Side-chain changes in a minibinder against a COX assembly protein

The target is a COX assembly mitochondrial protein from Eurotiomycetes, or possibly one domain of it.

Target sequence: MTTTNPRYNLRNPLPLSAAQEAEVKQLYYKRVRAYCAPEIKAFAECAVNRTVTATWVCRAQRLAMNSCMIEHAKPEEEDRAREEWFASHEERRRAKLEEQERVEKRREEVIRMMREDEQRKSEAKAKAAGKSS

Starting design, a minibinder of 94 residues: DDRKRRKLRFLLQMLKDNEPSPEEKQAYIIQAIFFVIDDDDDDDDDDDGIEKKLEKALIFLRELLKHASDYSDDVRRIIRRQIRTVERELRRRR

Structure prediction before any mutation:
């Protein structure tokens, strides 16, 4: 075996969590749907006003969709979905960190506003009690 | 046939996903029905054979509906519509 992929480790993969494996599966299904989108659409359009008889009436479209899905619903395509998951994982992590920074800045601003309000209340209370701040 | 069973399982998993359109979900349900009825190797496409396939489709659709909590409202609506259609076709063929 000579095949390796330096961007991720197929030879020594760390186990993904159940949630991460579900994300890979979602990408896998999405990739198959995307490759077969014309065939799925054609069959769906033929079947939209039909019943179970669409299995026979729309036979050509059904066979085209099934053949396309068989061609692409393979372990190799799931491996490609895993590659896509790792490639996009870095971008999602970066985006999450950026969002956390925005939320933290907003939280700091809210806290500052609350501290300023508490300072005003304390100064008003001291003023009402005859003390000067 | 293990290949058919894998294909059926694949389609049923796609039905649980909310991302496909209602039209795509209908296509998946109809293809799943085909996998169920296509396993009947004695059918010769006469009226008795077609009636038998419709009965198998009805059993399958009712089983899907028993597990309705696994599916969205639009999937459940499609399944019920298919059941009504199959029941109508069976009545027509009596």
């Amino acid at each position: 075996m000579t095949t390796t992929n330096p961007r991720y480790n197929l030879r020594n993969p760390l186990p993904l969590s159940a949630a991460q494996e579900a994300e890979v599966k979602q990408l896998y299904y999405k990739r198959v749907r995307a490759y077969c989108a014309p065939e799925i659409k054609a069959f769906a359009e033929c079947a939209v006003n039909r019943t179970v008889t669409a299995t026979w009436v729309c036979r050509a479209q059904r066979l085209a969709m099934n053949s396309c899905m068989i061609e692409h619903a393979k372990p190799e395509e799931e491996d490609r979905a895993r590659e896509e998951w790792f490639a996009s994982h870095e971008e999602r992590r970066r985006a999450k960190l950026e969002e956390q920074e925005r939320v933290e800045k907003r939280r700091e601003e809210v806290i500052r506003m609350m501290r300023e309000d508490e300072q005003r209340k304390s100064e008003a209370k001291a003023k009402a009690a005859g003390k000067s701040s | 046939d293990d290949r058919k069973r894998r294909k059926l399982r694949f389609l049923l998993q796609m039905l649980k996903d909310n991302e496909p359109s209602p039209e795509e979900k209908q296509a998946y349900i109809i293809q799943a029905i085909f996998f169920v009825i296509d396993d009947d190797d004695d059918d010769d496409d006469d009226d008795d054979g077609i009636e038998k396939k419709l009965e198998k489709a009805l059993i399958f659709l009712r089983e899907l509906l028993k597990h309705a909590s696994d599916y969205s409202d639009d999937v459940r609506r499609i399944i019920r519509r298919q059941i009504r259609t199959v029941e109508r076709e069976l009545r027509r063929r009596r």

The site is largely helical, running from about Y29 to A73 of the target and mixing nonpolar residues with the arginines R33 and R62. The binder meets it with its first, second and fourth helices and one loop. All structures and binding outcomes here are computed, and none is measured in the laboratory. Each mutant makes one change to the best design so far and is compared with it.

The first mutant changes A to L at position 27, in the binder's second helix, where alanine rests against the target's F43 and A44. According to the model, this probably lowers affinity sharply. No reliable bound arrangement emerges, which suggests that the helix lies too close to the target here to admit a leucine.

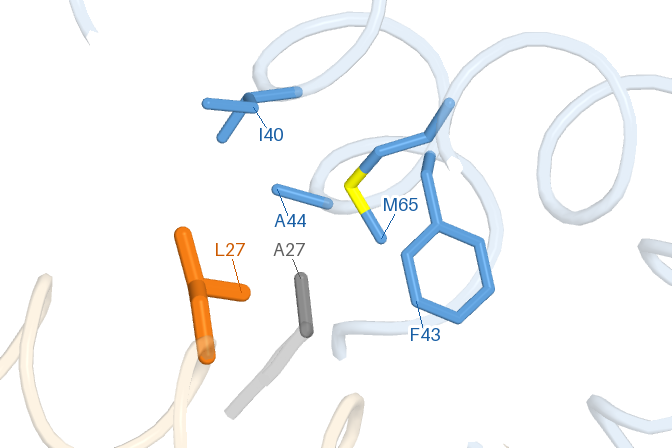
A to L at binder position 27 near target I40, F43, A44 and M65, with the old side chain gray, the new one orange and target residues blue. Throughout, dashed lines are the polar contacts of just the one model drawn; only those that persist from model to model count as bonds in the text.

The same alanine, beside target F43 and A44, is next changed from A to I. This variant is predicted to lose much of its affinity. Again the model cannot place the binder with confidence, so branching the side chain nearer the backbone apparently does not relieve the crowding.

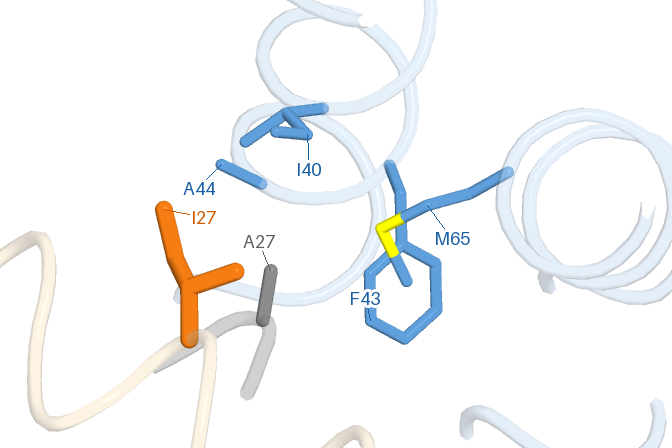
A to I at binder position 27, with target I40, F43, A44 and M65.

In the first helix, Q to D at position 13 replaces a glutamine that lies against the target's Y29. Computed binding is likely better than that of the starting design. Aspartate keeps the contact and adds a hydrogen bond to Y29, plausibly because a short carboxylate is a good acceptor for the tyrosine hydroxyl. This mutant becomes the best design so far, and D13 is carried forward.

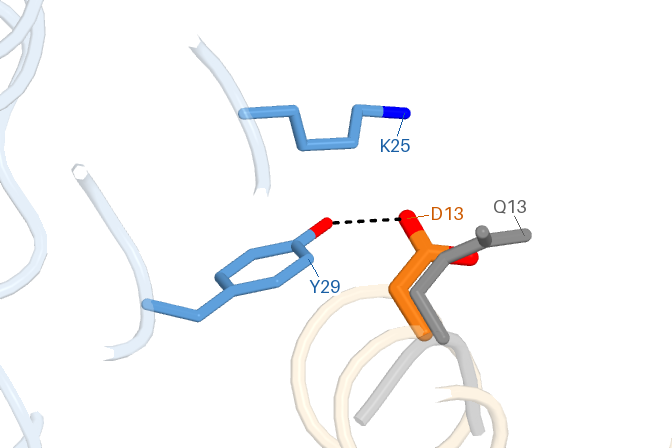
Q to D at binder position 13, with target K25 and Y29.

The change from Q to E at position 31 concerns a second-helix glutamine touching target R62 and M65. Its predicted effect on binding is neutral. Glutamate stays against M65 and forms a salt bridge with R62, while the first helix trades several contacts. The cost of shielding a charge from water may offset the new pairing, and glutamine is retained.

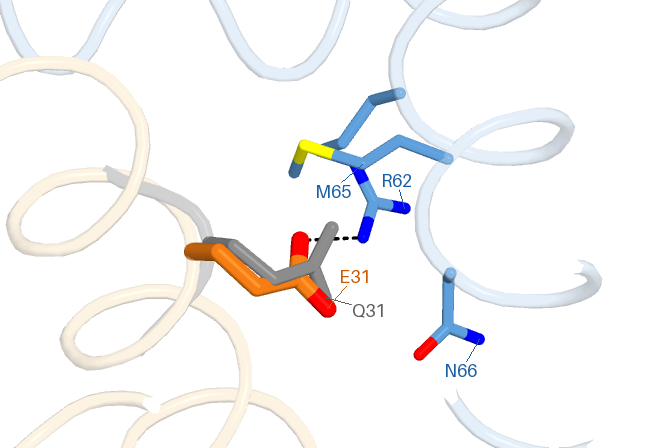
Q to E at binder position 31, with target R62, M65 and N66.

With M to Y at position 14, the binder gives up a first-helix methionine nestled among target Y29, R33 and M69. The model indicates a probable large drop in affinity and finds no dependable complex. A flexible methionine can presumably adapt to this space in a way that a rigid, hydroxyl-bearing ring cannot.

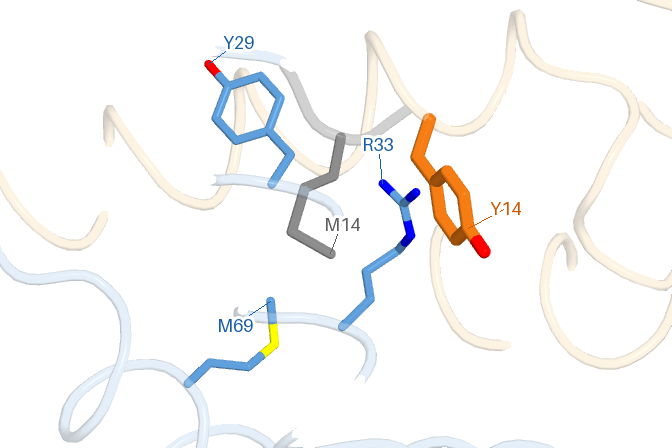
M to Y at binder position 14, with target Y29, R33 and M69.

Another mutant changes Q to T at position 31, where glutamine reaches both R62 and M65 of the target. It is expected to bind far more weakly. Threonine touches only M65, and the binder's Q82 also loses contact with target T51. Since glutamate is tolerated, the position seems to need length more than a particular charge, and threonine's lower helix propensity may add to the loss.

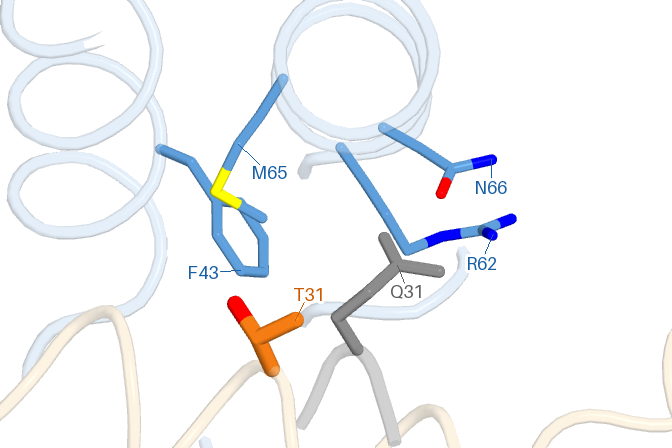
Q to T at binder position 31, with target F43, R62, M65 and N66.

Changing Y to F at position 28 removes the hydroxyl from a second-helix ring that contacts target I40 and M69. Modelled binding is likely equal to that of the best design so far. Phenylalanine remains on I40 and touches R33 in place of M69, so the hydroxyl appears dispensable in this design. The change is not kept.

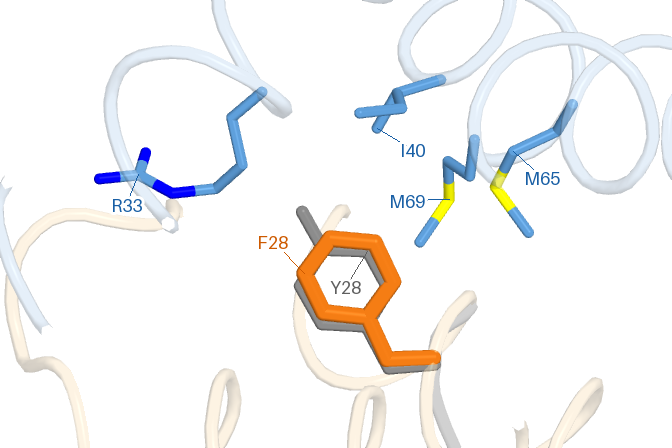
Y to F at binder position 28, with target R33, I40, M65 and M69.

Also in the second helix, E to I at position 23 replaces a glutamate that meets the target's V48. The computed effect on binding is neutral. Isoleucine touches target A44 as well as V48, but the extra nonpolar contact may be too peripheral to matter, and glutamate stays.

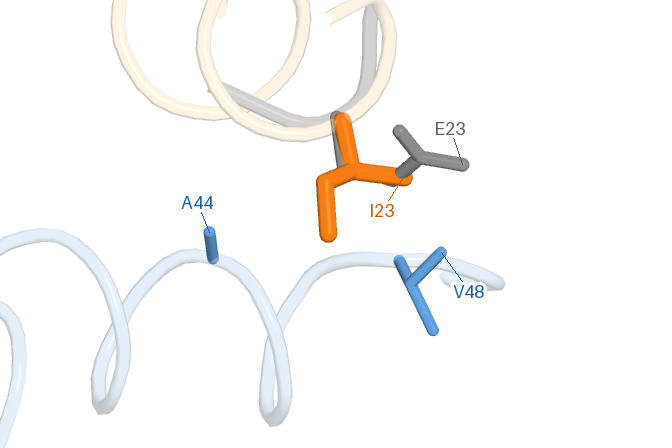
E to I at binder position 23, with target A44 and V48.

The change from E to Q at position 23 removes the charge from that same neighbor of target V48. By the model's estimate, affinity is probably unaltered. Glutamine still meets V48, although the binder's I33 loses touch with target V52. Charged, polar and nonpolar residues thus fare alike here, and the design is left as it is.

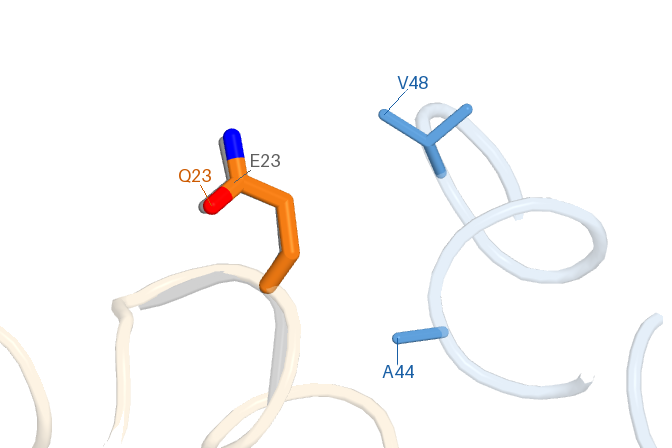
E to Q at binder position 23, with target A44 and V48.

With A to W at position 27, an indole replaces the methyl group facing target F43 and A44. The variant is predicted to suffer a large loss of affinity. As with leucine and isoleucine, no trustworthy bound structure results, and the simplest explanation for all three is a lack of room.

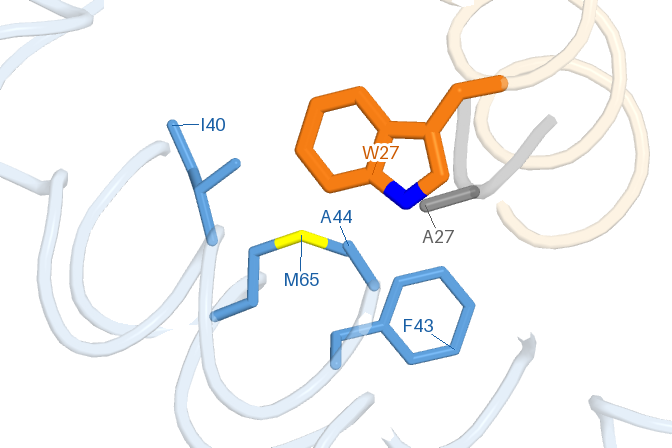
A to W at binder position 27, with target I40, F43, A44 and M65.

Further along the second helix, F to T at position 35 replaces a phenylalanine lying against the target's N66. Predicted binding is likely stronger than that of the best design so far. Threonine makes no lasting contact with the target, but the binder shifts. Its R6 reaches target P75, its K7 leaves I70 to touch M69 and hydrogen bond with N66, and its F10 leaves target Y28 and A73.

Removing a bulky ring beside the polar N66 may let the binder settle more favorably. Several of these contacts also appear with the neutral glutamate at position 31, however, so they cannot be the whole explanation. T35 is carried forward with D13 in the new best design so far.

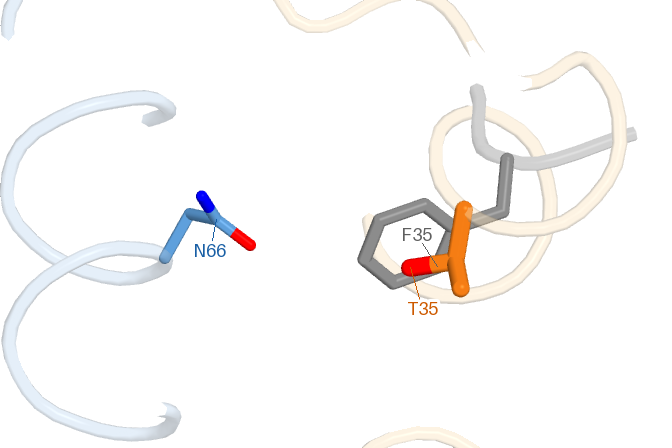
F to T at binder position 35, with target N66.

The change from K to Y at position 25 involves a second-helix lysine with no persistent target contact. Its predicted effect on binding is a reduction. Tyrosine makes no such contact either, yet the binder moves: its R6 and K7 lose their newly gained partners, K7 and F10 return to target I70 and A73, and its L11 meets target N66. The effect seems indirect, and the contacts do not reveal what causes the shift.

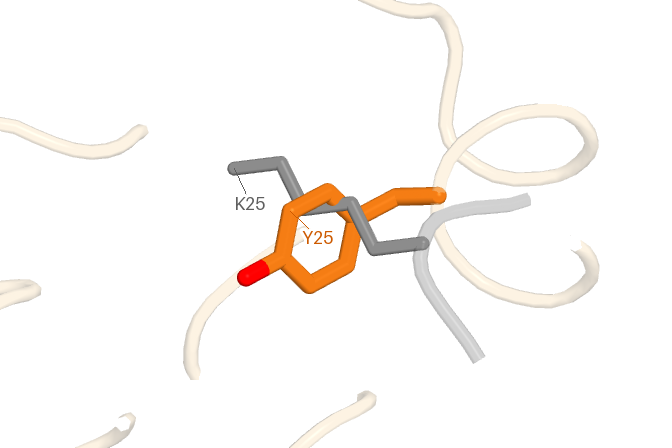
K to Y at binder position 25, with no target residue near enough to be drawn.

Changing F to L at position 34 replaces a second-helix ring that now sits against target V52, W56 and R62. In the model, this probably lowers affinity. Leucine retains only R62, and the binder's Q31 and T85 lose their contacts with target N66 and T53, respectively. A broad aromatic ring seems to span this patch better than a smaller aliphatic group.

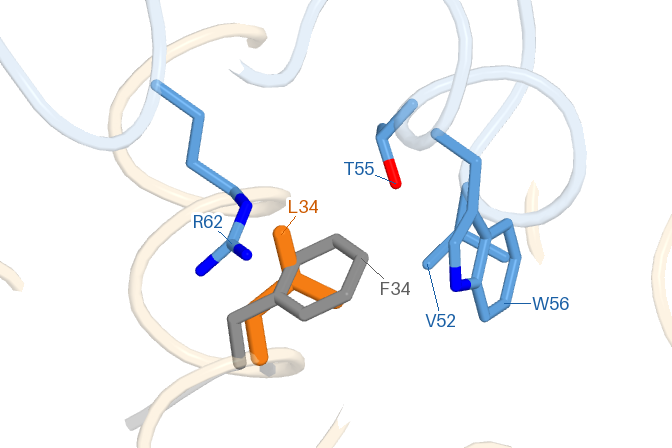
F to L at binder position 34, with target V52, T55, W56 and R62.

Near the binder's N terminus, R to E at position 3 reverses the charge of a residue touching the target's I70. The variant is expected to keep the affinity of the best design so far. Glutamate also touches I70, while the binder's F10 loses contact with target R33. The sign of the charge probably matters little against a nonpolar partner, and arginine is retained.

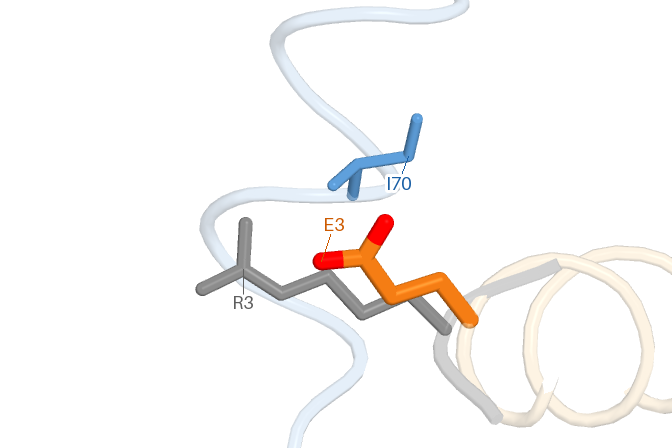
R to E at binder position 3, with target I70.

The change from Y to K at position 28 replaces a binder tyrosine that now hydrogen bonds to target R33 and rests on I40 and M65. Computed binding is likely far worse, and no convincing complex is found. Given that phenylalanine was tolerated, the probable causes are the loss of the ring and the arrival of a positive charge near R33.

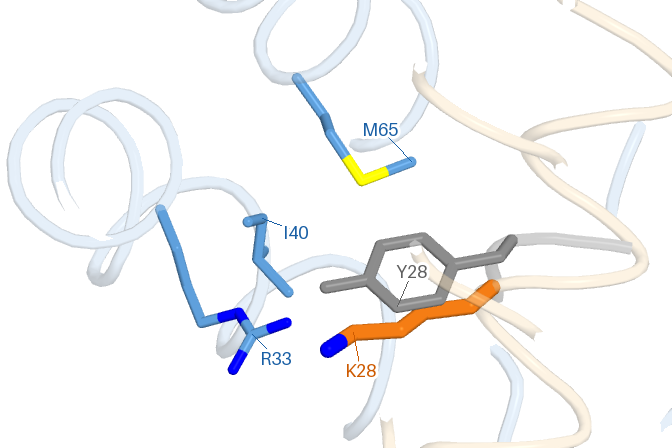
Y to K at binder position 28, with target R33, I40 and M65.

With F to Y at position 34, a hydroxyl is added to the ring that contacts target V52, W56 and R62. The predicted effect on binding is neutral. Tyrosine keeps V52 and R62, exchanges W56 for T55, and hydrogen bonds to T55 and the V52 backbone. Elsewhere the binder's D42 gains a salt bridge with target R59, but its M14 and Y28 lose their links to target R33. Gains and losses may cancel, and phenylalanine stays.

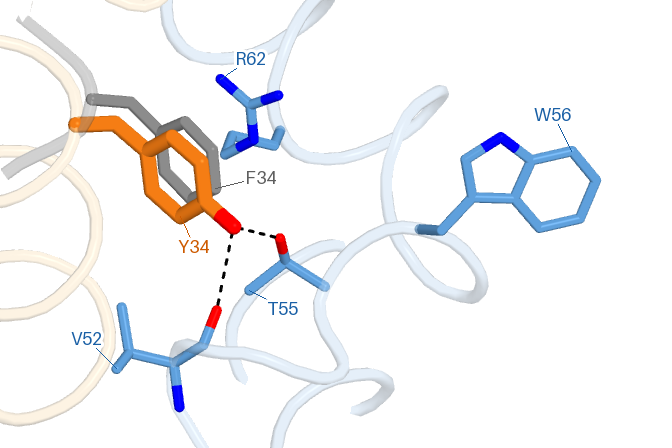
F to Y at binder position 34, with target V52, T55, W56 and R62.

The best design overall therefore carries two changes, Q to D at position 13 and F to T at position 35. It is predicted to bind far better than the starting design, and its interface is modelled with confidence.

Final design: DDRKRRKLRFLLDMLKDNEPSPEEKQAYIIQAIFTVIDDDDDDDDDDDGIEKKLEKALIFLRELLKHASDYSDDVRRIIRRQIRTVERELRRRR

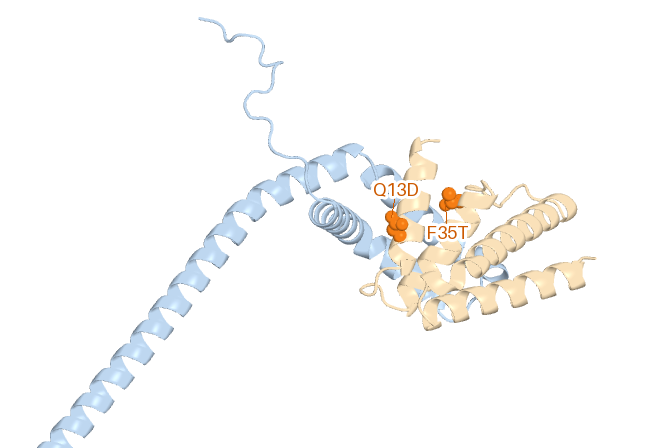
The whole final complex, with the target pale blue, the binder pale orange and the side chains that differ from the start shown as orange spheres.

Against this target, the predictions favor a closely fitted second helix. It carries a small alanine at position 27 against target F43 and A44, an aromatic ring at 28 over target I40, a long polar side chain at 31 reaching target R62 and M65, and another aromatic ring at 34 beside target V52 and R62. Threonine is preferred to phenylalanine at 35. In the first helix, they favor aspartate at 13 to hydrogen bond with target Y29 and a flexible methionine at 14. The modelled interface also pairs acidic binder residues with target R33 and R59 and sets the fourth helix against target T51 to T53, although these contacts are not tested directly.

Binder positions 3 and 23 appear permissive, and an added salt bridge or hydrogen bond does not always improve predicted binding. The changes the predictions disfavor are bulk at 27, lysine at 28, threonine at 31, leucine at 34, and tyrosine at 14 or 25, even though position 25 makes no lasting contact with the target.